The target was a DUF3850 domain-containing protein from Aeromonas: MHHELKILPRYFQPVLDGAKPFEIRDNSDRNFQEGDTVTLKEWNGTRYTGRAAKLQITYVTDYAQQPGFVVFGMKAIEDRTGRPSKEEVELLAAALTAQAKELRDCGPDEWKSVSDMVEGALNNIRFDMKEGACSTN

The starting design was a 91-residue minibinder: MSVEELKKIVRDLVEAAKNGDSKKAGEALENLMERAVEFRFGMNPSEKEMKEVIEFLEKILKSEDFKKIPKEQREAIRKFFEFIIEVFEFQ

The predicted pose of the binder on its target:
């Protein structure tokens, strides 16, 4: 099963850093199970910021929790959830640097085609989720 | 590499592009990309330093000198600056 959850920025960054490989969540109307996937969508209190992380649940326990709550452990899924990994960003940056080097050997007319290539890289690095994600009705 | 060195490269790029010196603009752009990426990922810059670079690029994008750059080069350079900003904002 797949779950989509909101997360505040101050809790999201430690997940990205690997320091917070768990969540504490109300499970009373869900069924978080080992093997389920989770998308954590960063929400700043007024809108989605465009950052998200996709994770797989590795362990679930309700030990010492309030009724209806669980702690689940999780690991990153090497997958794009609308944003590239740090390594993919570094590769995109290297590709654009190489393209800028090629501009020295090209006349001014090639600047438009390079502009289109950089726009493609921008689309790869930018979070592409539209504001007000589709209703779940 | 320092914030001031990056700013100098940006100023050199804008000056070359404004003057229609396409080869010099391309050289400055390559140098900017190499140095900006090295600064962001190789030198552990502070949040203040990263914000200073972002704000400088945004200021340059609104400047009168930037508006003087011929259209094709101006649009390409704008997108390179936007990419650098995204790299600096990448968490």
């Amino acid at each position: 099963m797949h779950h989509e959850l909101k997360i505040l920025p101050r809790y999201f960054q430690p997940v990205l850093d690997g320091a917070k490989p768990f969540e504490i969540r109300d499970n009373s109307d869900r069924n978080f199970q080992e093997g389920d996937t989770v998308t954590l969508k960063e929400w700043n209190g007024t809108r989605y910021t465009g950052r998200a992380a996709k994770l797989q649940i590795t362990y679930v326990t309700d030990y010492a929790q309030q009724p209806g709550f669980v702690v689940f452990g999780m690991k990153a899924i090497e997958d794009r959830t609308g944003r590239p990994s740090k390594e993919e960003v570094e590769l995109l940056a290297a590709a654009l640097t190489a393209q800028a080097k090629e501009l020295r050997d090209c006349g001014p007319d090639e600047w438009k085609s390079v502009s289109d290539m950089v726009e493609g890289a921008l689309n790869n690095i930018r979070f592409d989720m539209k504001e007000g994600a589709c209703s779940t009705n | 590499m320092s914030v001031e060195e990056l700013k100098k490269i940006v100023r050199d790029l804008v000056e070359a592009a404004k003057n229609g010196d396409s080869k010099k603009a391309g050289e400055a752009l390559e140098n900017l990309m190499e140095r900006a990426v090295e600064f962001r990922f190789g030198m552990n810059p502070s949040e203040k330093e990263m914000k200073e670079v972002i704000e400088f690029l945004e200021k340059i994008l609104k400047s009168e000198d930037f508006k003087k750059i011929p259209k094709e080069q101006r649009e390409a350079i704008r997108k390179f600056f936007e990419f650098i900003i995204e790299v600096f904002e990448f968490q």

The binder laid its second and fifth helices against a largely helical site. The target offered a hydrophobic stretch around Leu96, Ala100 and Val118, with Trp111 and Arg104 toward one end and Val89, Ile125 and Arg126 toward the other. No binder was made or tested, so all structures and outcomes here are predictions. Each trial mutated the best binder so far, the parent sequence, and was compared with it.

## Trial 1: Gln73 and Val87

The model suggested that serine in place of Gln73, with lysine in place of Val87, hindered recognition. Gln73 had rested on the target's Trp111, while Val87 grazed its Val89 and Ile125. No reliable pose emerged, but lost packing or a charge beside hydrophobic residues could have been responsible.

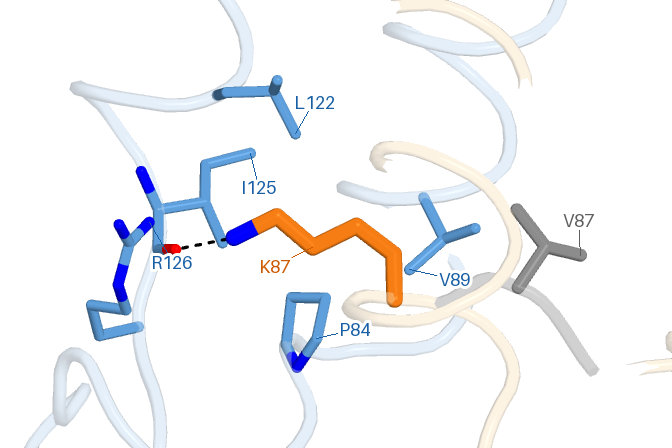
Lysine in place of Val87 near the target's Val89 and Ile125, with old side chains gray, new ones orange and target residues blue. In every panel, a dashed line is a polar contact in that particular model; only those that persist from model to model count as bonds in the text.

## Trial 2: Ser22, Ala25 and Lys79

Next came alanine in place of Ser22, isoleucine in place of Ala25 and arginine in place of Lys79. Predicted binding was about unchanged. Ala22 lost the hydrogen bond to the target's Trp111, but Ile25 still packed on that ring, and Arg79 preserved the salt bridge to the target's Glu119.

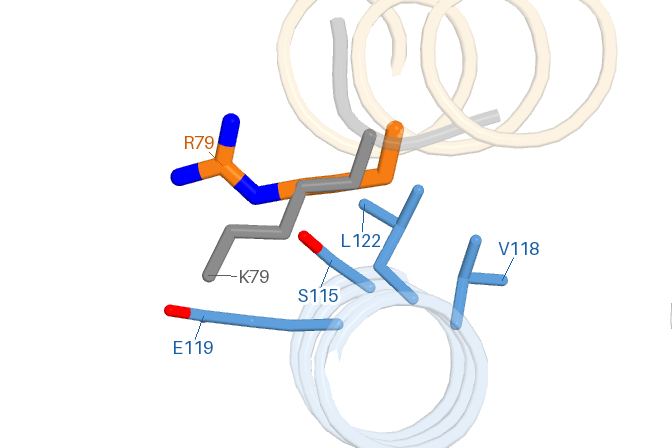
Arginine in place of Lys79, with the target's Val118, Glu119 and Leu122.

## Trial 3: Ser22, Glu72 and Val87

With glycine in place of Ser22, glutamine in place of Glu72 and glutamate in place of Val87, the model gave looser binding and no trustworthy pose. Glu72 had only brushed the target. Glycine may have loosened the helix beside the target's Trp111, or position 87 may have disfavored either charge.

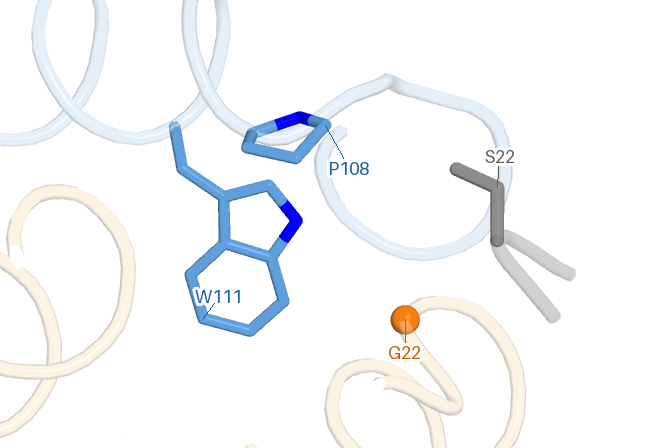
Glycine in place of Ser22, with the target's Pro108 and Trp111.

## Trial 4: Leu29 and Phe90

Given phenylalanine in place of Leu29 and serine in place of Phe90, the variant was expected to fall short of the parent sequence. Its placement was uncertain. Leu29 had touched the target's Ala100 and Trp111, while Phe90, in the binder's tail, had covered target residues Arg83 through Lys86 and Val89, far more than serine could span.

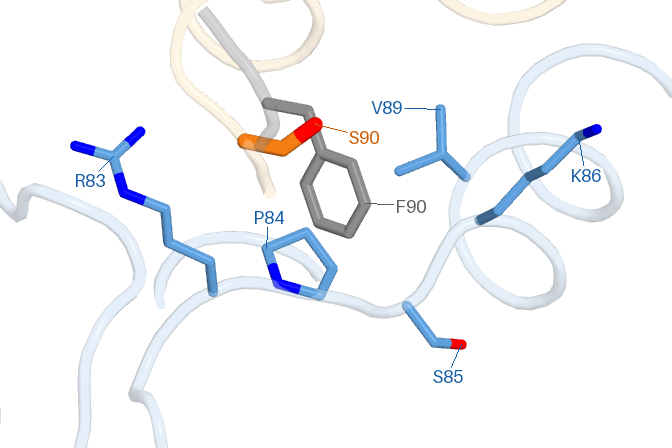
Serine in place of Phe90, with the target's Arg83, Pro84, Ser85, Lys86 and Val89.

## Trial 5: Met33, Phe41 and Gln73

Against the parent sequence, a variant with leucine in place of Met33, tyrosine in place of Phe41 and serine in place of Gln73 lost on predicted affinity. Met33 had packed on the target's Leu96 and Thr97, and Phe41 on its Lys86, Val89 and Glu90. Without a dependable pose, the cause remained open.

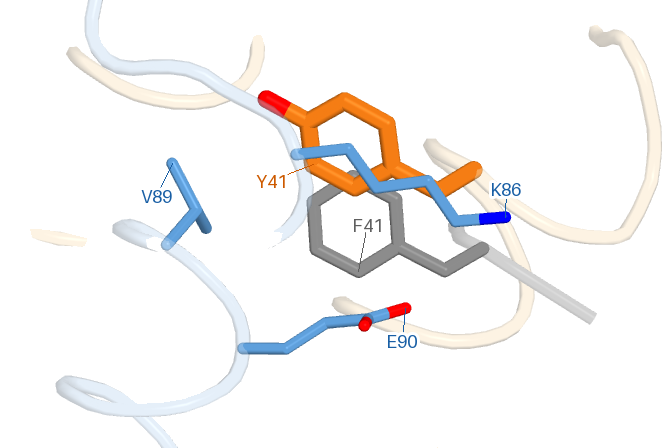
Tyrosine in place of Phe41, with the target's Lys86, Val89 and Glu90.

## Trial 6: Met33 and Phe41

Following tyrosine in place of Met33 and glutamine in place of Phe41, computed affinity decreased, again without a convincing pose. A rigid ring may have fitted poorly where methionine could flex, and glutamine offered less hydrophobic surface to the target's Val89.

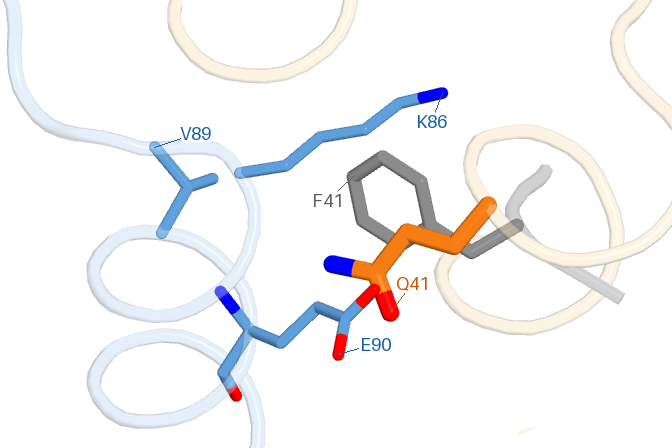
Glutamine in place of Phe41, with the target's Lys86, Val89 and Glu90.

## Trial 7: Glu27, Phe83 and Phe90

The model suggested that phenylalanine in place of Glu27, glutamate in place of Phe83 and glutamine in place of Phe90 impaired recognition. No pose was reliable. Phe83 had sat among the target's Leu92, Leu96, Leu122 and Ile125, where burying a carboxylate should be costly, though the other mutations also altered contacting residues.

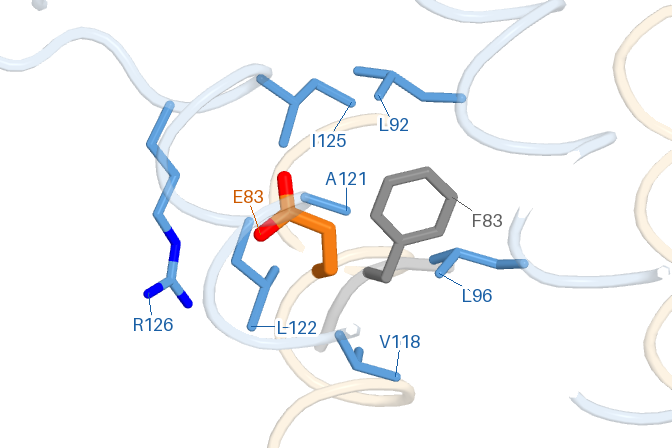
Glutamate in place of Phe83, laid onto the parent's pose, with the target's Leu92, Leu96, Leu122 and Ile125.

## Trial 8: Leu29, Phe41 and Ala76

This trial combined glutamate in place of Leu29, tyrosine in place of Phe41 and phenylalanine in place of Ala76. The prediction was reduced binding, with no settled pose. Leu29 and Ala76 had both lain against the target's Trp111, so charge at the first or crowding at the second was a plausible cause.

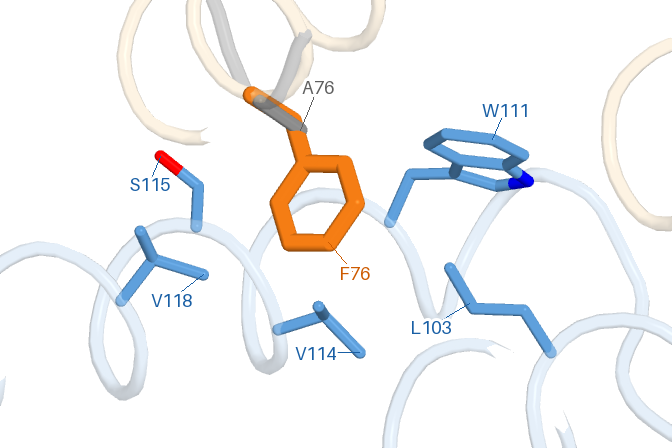
Phenylalanine in place of Ala76, laid onto the parent's pose, with the target's Trp111 and Ser115.

## Trial 9: Ser22, Ala25 and Gln91

With tyrosine in place of each of Ser22, Ala25 and Gln91, modelled binding held roughly steady. Tyr22 and Tyr25 packed on the target's Trp111, and Tyr91 left its Arg51 for the patch around Pro84. However, the binder's Ala76 and Ile77 lost contact with Trp111, perhaps cancelling the gains.

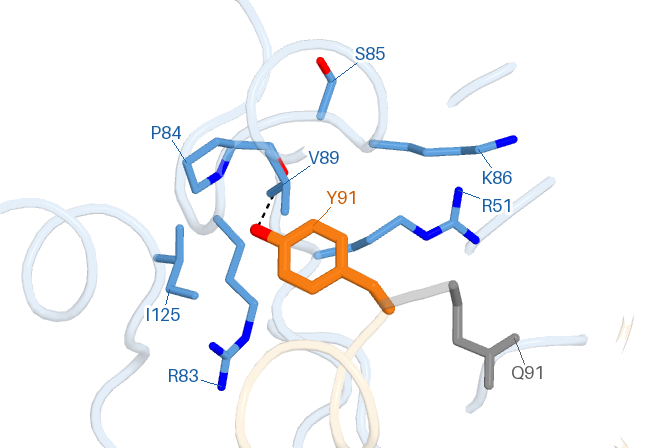
Tyrosine in place of Gln91, with the target's Arg51, Arg83, Pro84 and Val89.

## Trial 10: Leu29, Glu30 and Phe80

Given phenylalanine in place of Leu29, arginine in place of Glu30 and tryptophan in place of Phe80, the variant was expected to roughly equal the parent sequence. Phe29 reached the target's Leu103, and Trp80 moved from its Leu96 and Ala100 toward Trp111. Arg30 traded the salt bridge with the target's Arg104 for backbone hydrogen bonds. Phe29 was thus tolerable here, casting suspicion on Ser90 in trial 4.

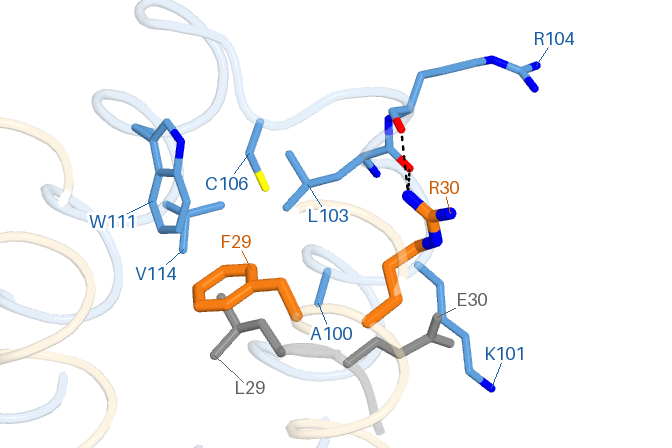
Arginine in place of Glu30 and phenylalanine in place of Leu29, with the target's Ala100, Leu103 and Arg104.

## Trial 11: Lys23 and Phe80

Against the parent sequence, a variant with tyrosine in place of both Lys23 and Phe80 won on predicted affinity by a wide margin. Tyr80 kept the ring's hydrophobic contacts and added hydrogen bonds to the backbone of the target's Leu96 and Ala100. Where lysine had grazed the target's Arg104, Tyr23 packed against it and formed a backbone-to-backbone hydrogen bond. Either could have driven the gain, and both were carried forward.

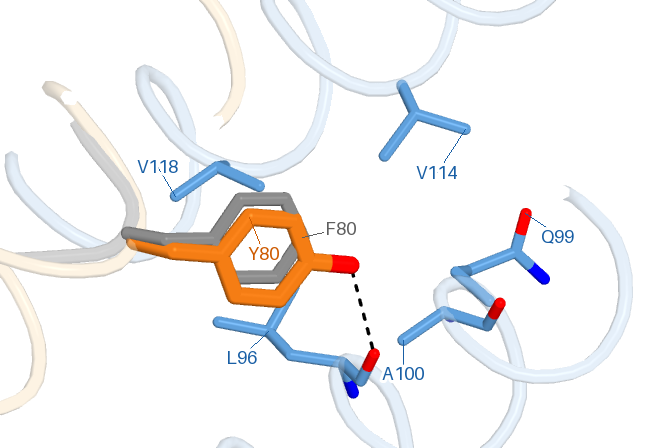
Tyrosine in place of Phe80, with the target's Leu96, Ala100, Val114 and Val118.

## Trial 12: Glu30 and Glu82

Following lysine in place of Glu30 and arginine in place of Glu82, computed affinity fell sharply. The glutamates had formed salt bridges with the target's Arg104 and Arg126, respectively. Neither replacement held a steady contact, and the pose shifted. Repulsion was plausible, although Arg30 had been accommodated in trial 10.

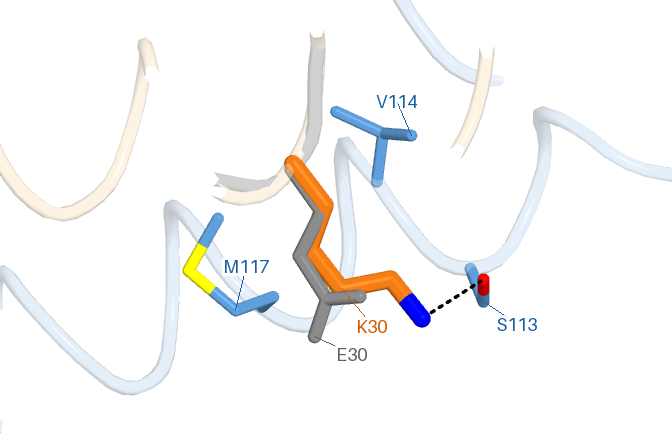
Lysine in place of Glu30, with the old binder laid onto the new pose near the target's Ser113, Val114 and Met117.

## Trial 13: Met33, Ile77 and Glu86

The model suggested that leucine in place of Met33, valine in place of Ile77 and glutamine in place of Glu86 greatly hindered recognition. Leu33 lost the target's Ala93, while position 77 remained marginal. The salt bridges from binder positions 82 and 86 to the target's Arg126 disappeared, as did one Tyr80 hydrogen bond, so the damage looked distributed.

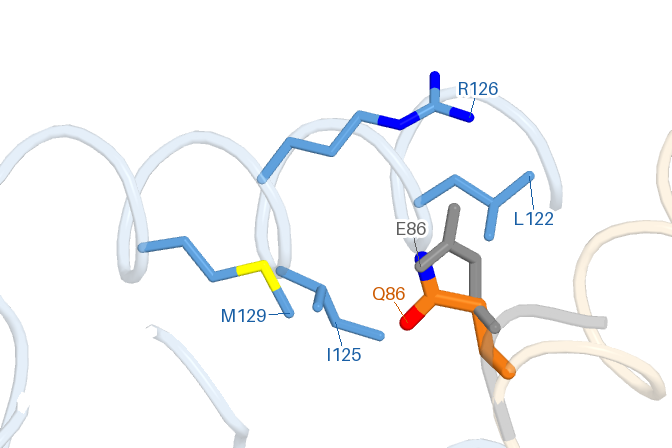
Glutamine in place of Glu86, with the target's Leu122, Ile125 and Arg126.

## Trial 14: Ser22, Gln73 and Glu86

Next came threonine in place of Ser22, leucine in place of Gln73 and alanine in place of Glu86. Predicted binding improved, and this became the parent sequence. Thr22 packed on the target's Trp111 instead of hydrogen bonding to it, and Leu73 covered both Trp111 and Pro108, probably suiting those nonpolar rings. Ala86 retained contact with the target's Ile125 but gave up the Arg126 salt bridge, which was apparently dispensable.

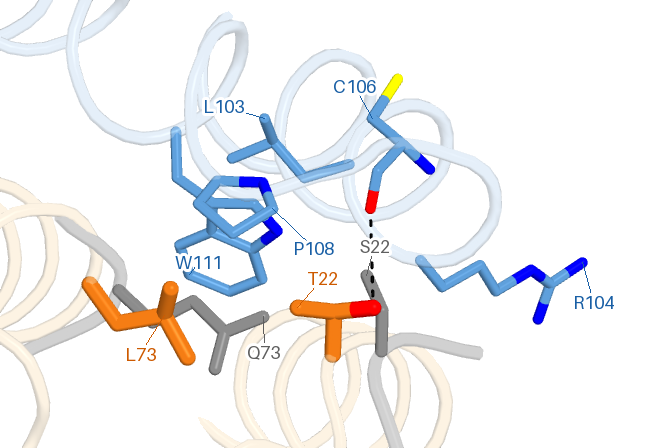
Threonine in place of Ser22 and leucine in place of Gln73, with the target's Cys106, Pro108 and Trp111.

## Trial 15: Tyr23 and Tyr80

With glutamate in place of Tyr23 and isoleucine in place of Tyr80, the model gave much looser binding and no credible pose. Tyr23 had packed on the target's Arg104, and isoleucine could not reproduce Tyr80's side-chain hydrogen bond to the target's Leu96 backbone. This supported the pair's importance without separating them.

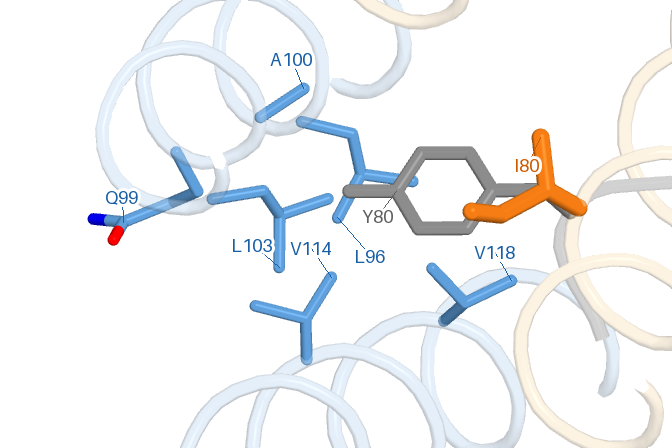
Isoleucine in place of Tyr80, with the target's Leu96, Ala100 and Val118.

## Trial 16: Glu30, Glu34 and Phe90

Given aspartate in place of both Glu30 and Glu34, and serine in place of Phe90, the variant was expected to fall far short of the parent sequence. All three side chains were smaller, and contacts dwindled. Asp30 lost the salt bridge to the target's Arg104, Asp34 scarcely reached its Thr97, and Ser90 merely brushed its Arg83.

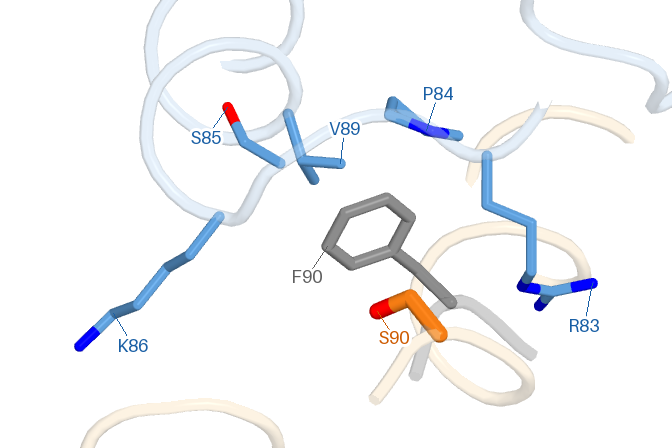
Serine in place of Phe90, with the target's Arg83, Pro84, Ser85, Lys86 and Val89.

## Trial 17: Lys24, Glu27 and Glu75

Against the parent sequence, a variant with alanine in place of Lys24, aspartate in place of Glu27 and glutamine in place of Glu75 won on predicted affinity and was kept. Position 24 made no steady contact before or after, and position 75 stayed peripheral. Asp27 took over the salt bridge to the target's Arg104 from the binder's Glu30, an exchange that did not clearly explain the gain.

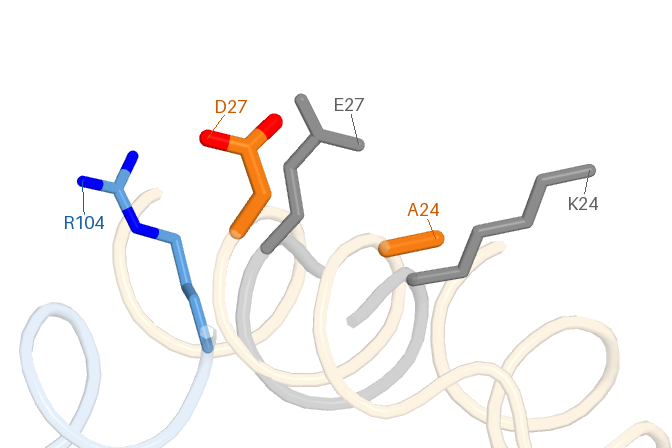
Aspartate in place of Glu27 and alanine in place of Lys24, with the target's Arg104.

## What the target wanted

The best design combined the mutations of trials 11, 14 and 17, with a confidently modelled interface and far better predicted binding than the start: MSVEELKKIVRDLVEAAKNGDTYAAGDALENLMERAVEFRFGMNPSEKEMKEVIEFLEKILKSEDFKKIPKELRQAIRKYFEFIIAVFEFQ

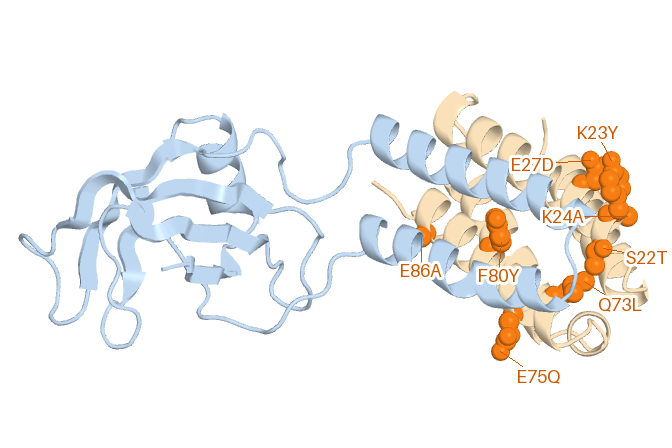
The final complex, with the target pale blue, the binder pale orange and side chains that differ from the start as orange spheres.

The predictions favored an aromatic core on the binder: Tyr80, packing and hydrogen bonding at the target's Leu96 and Ala100, and Phe83 among its leucines and Ile125. Around the target's Trp111 they favored compact or aliphatic side chains, namely Thr22, Ala25, Leu29, Leu73 and Ala76. The target's Arg104 suited Tyr23 and a nearby carboxylate, and its Glu119 a positive charge at binder position 79.

Every variant that replaced the binder's Met33, Phe41 or Phe90 fared worse, as did those that put a charge at 83 or 87, removed both tyrosines, or reversed the charges at 30 and 82 together. The predictions argued against these changes, though no mutation was tried alone and each assignment remained an inference.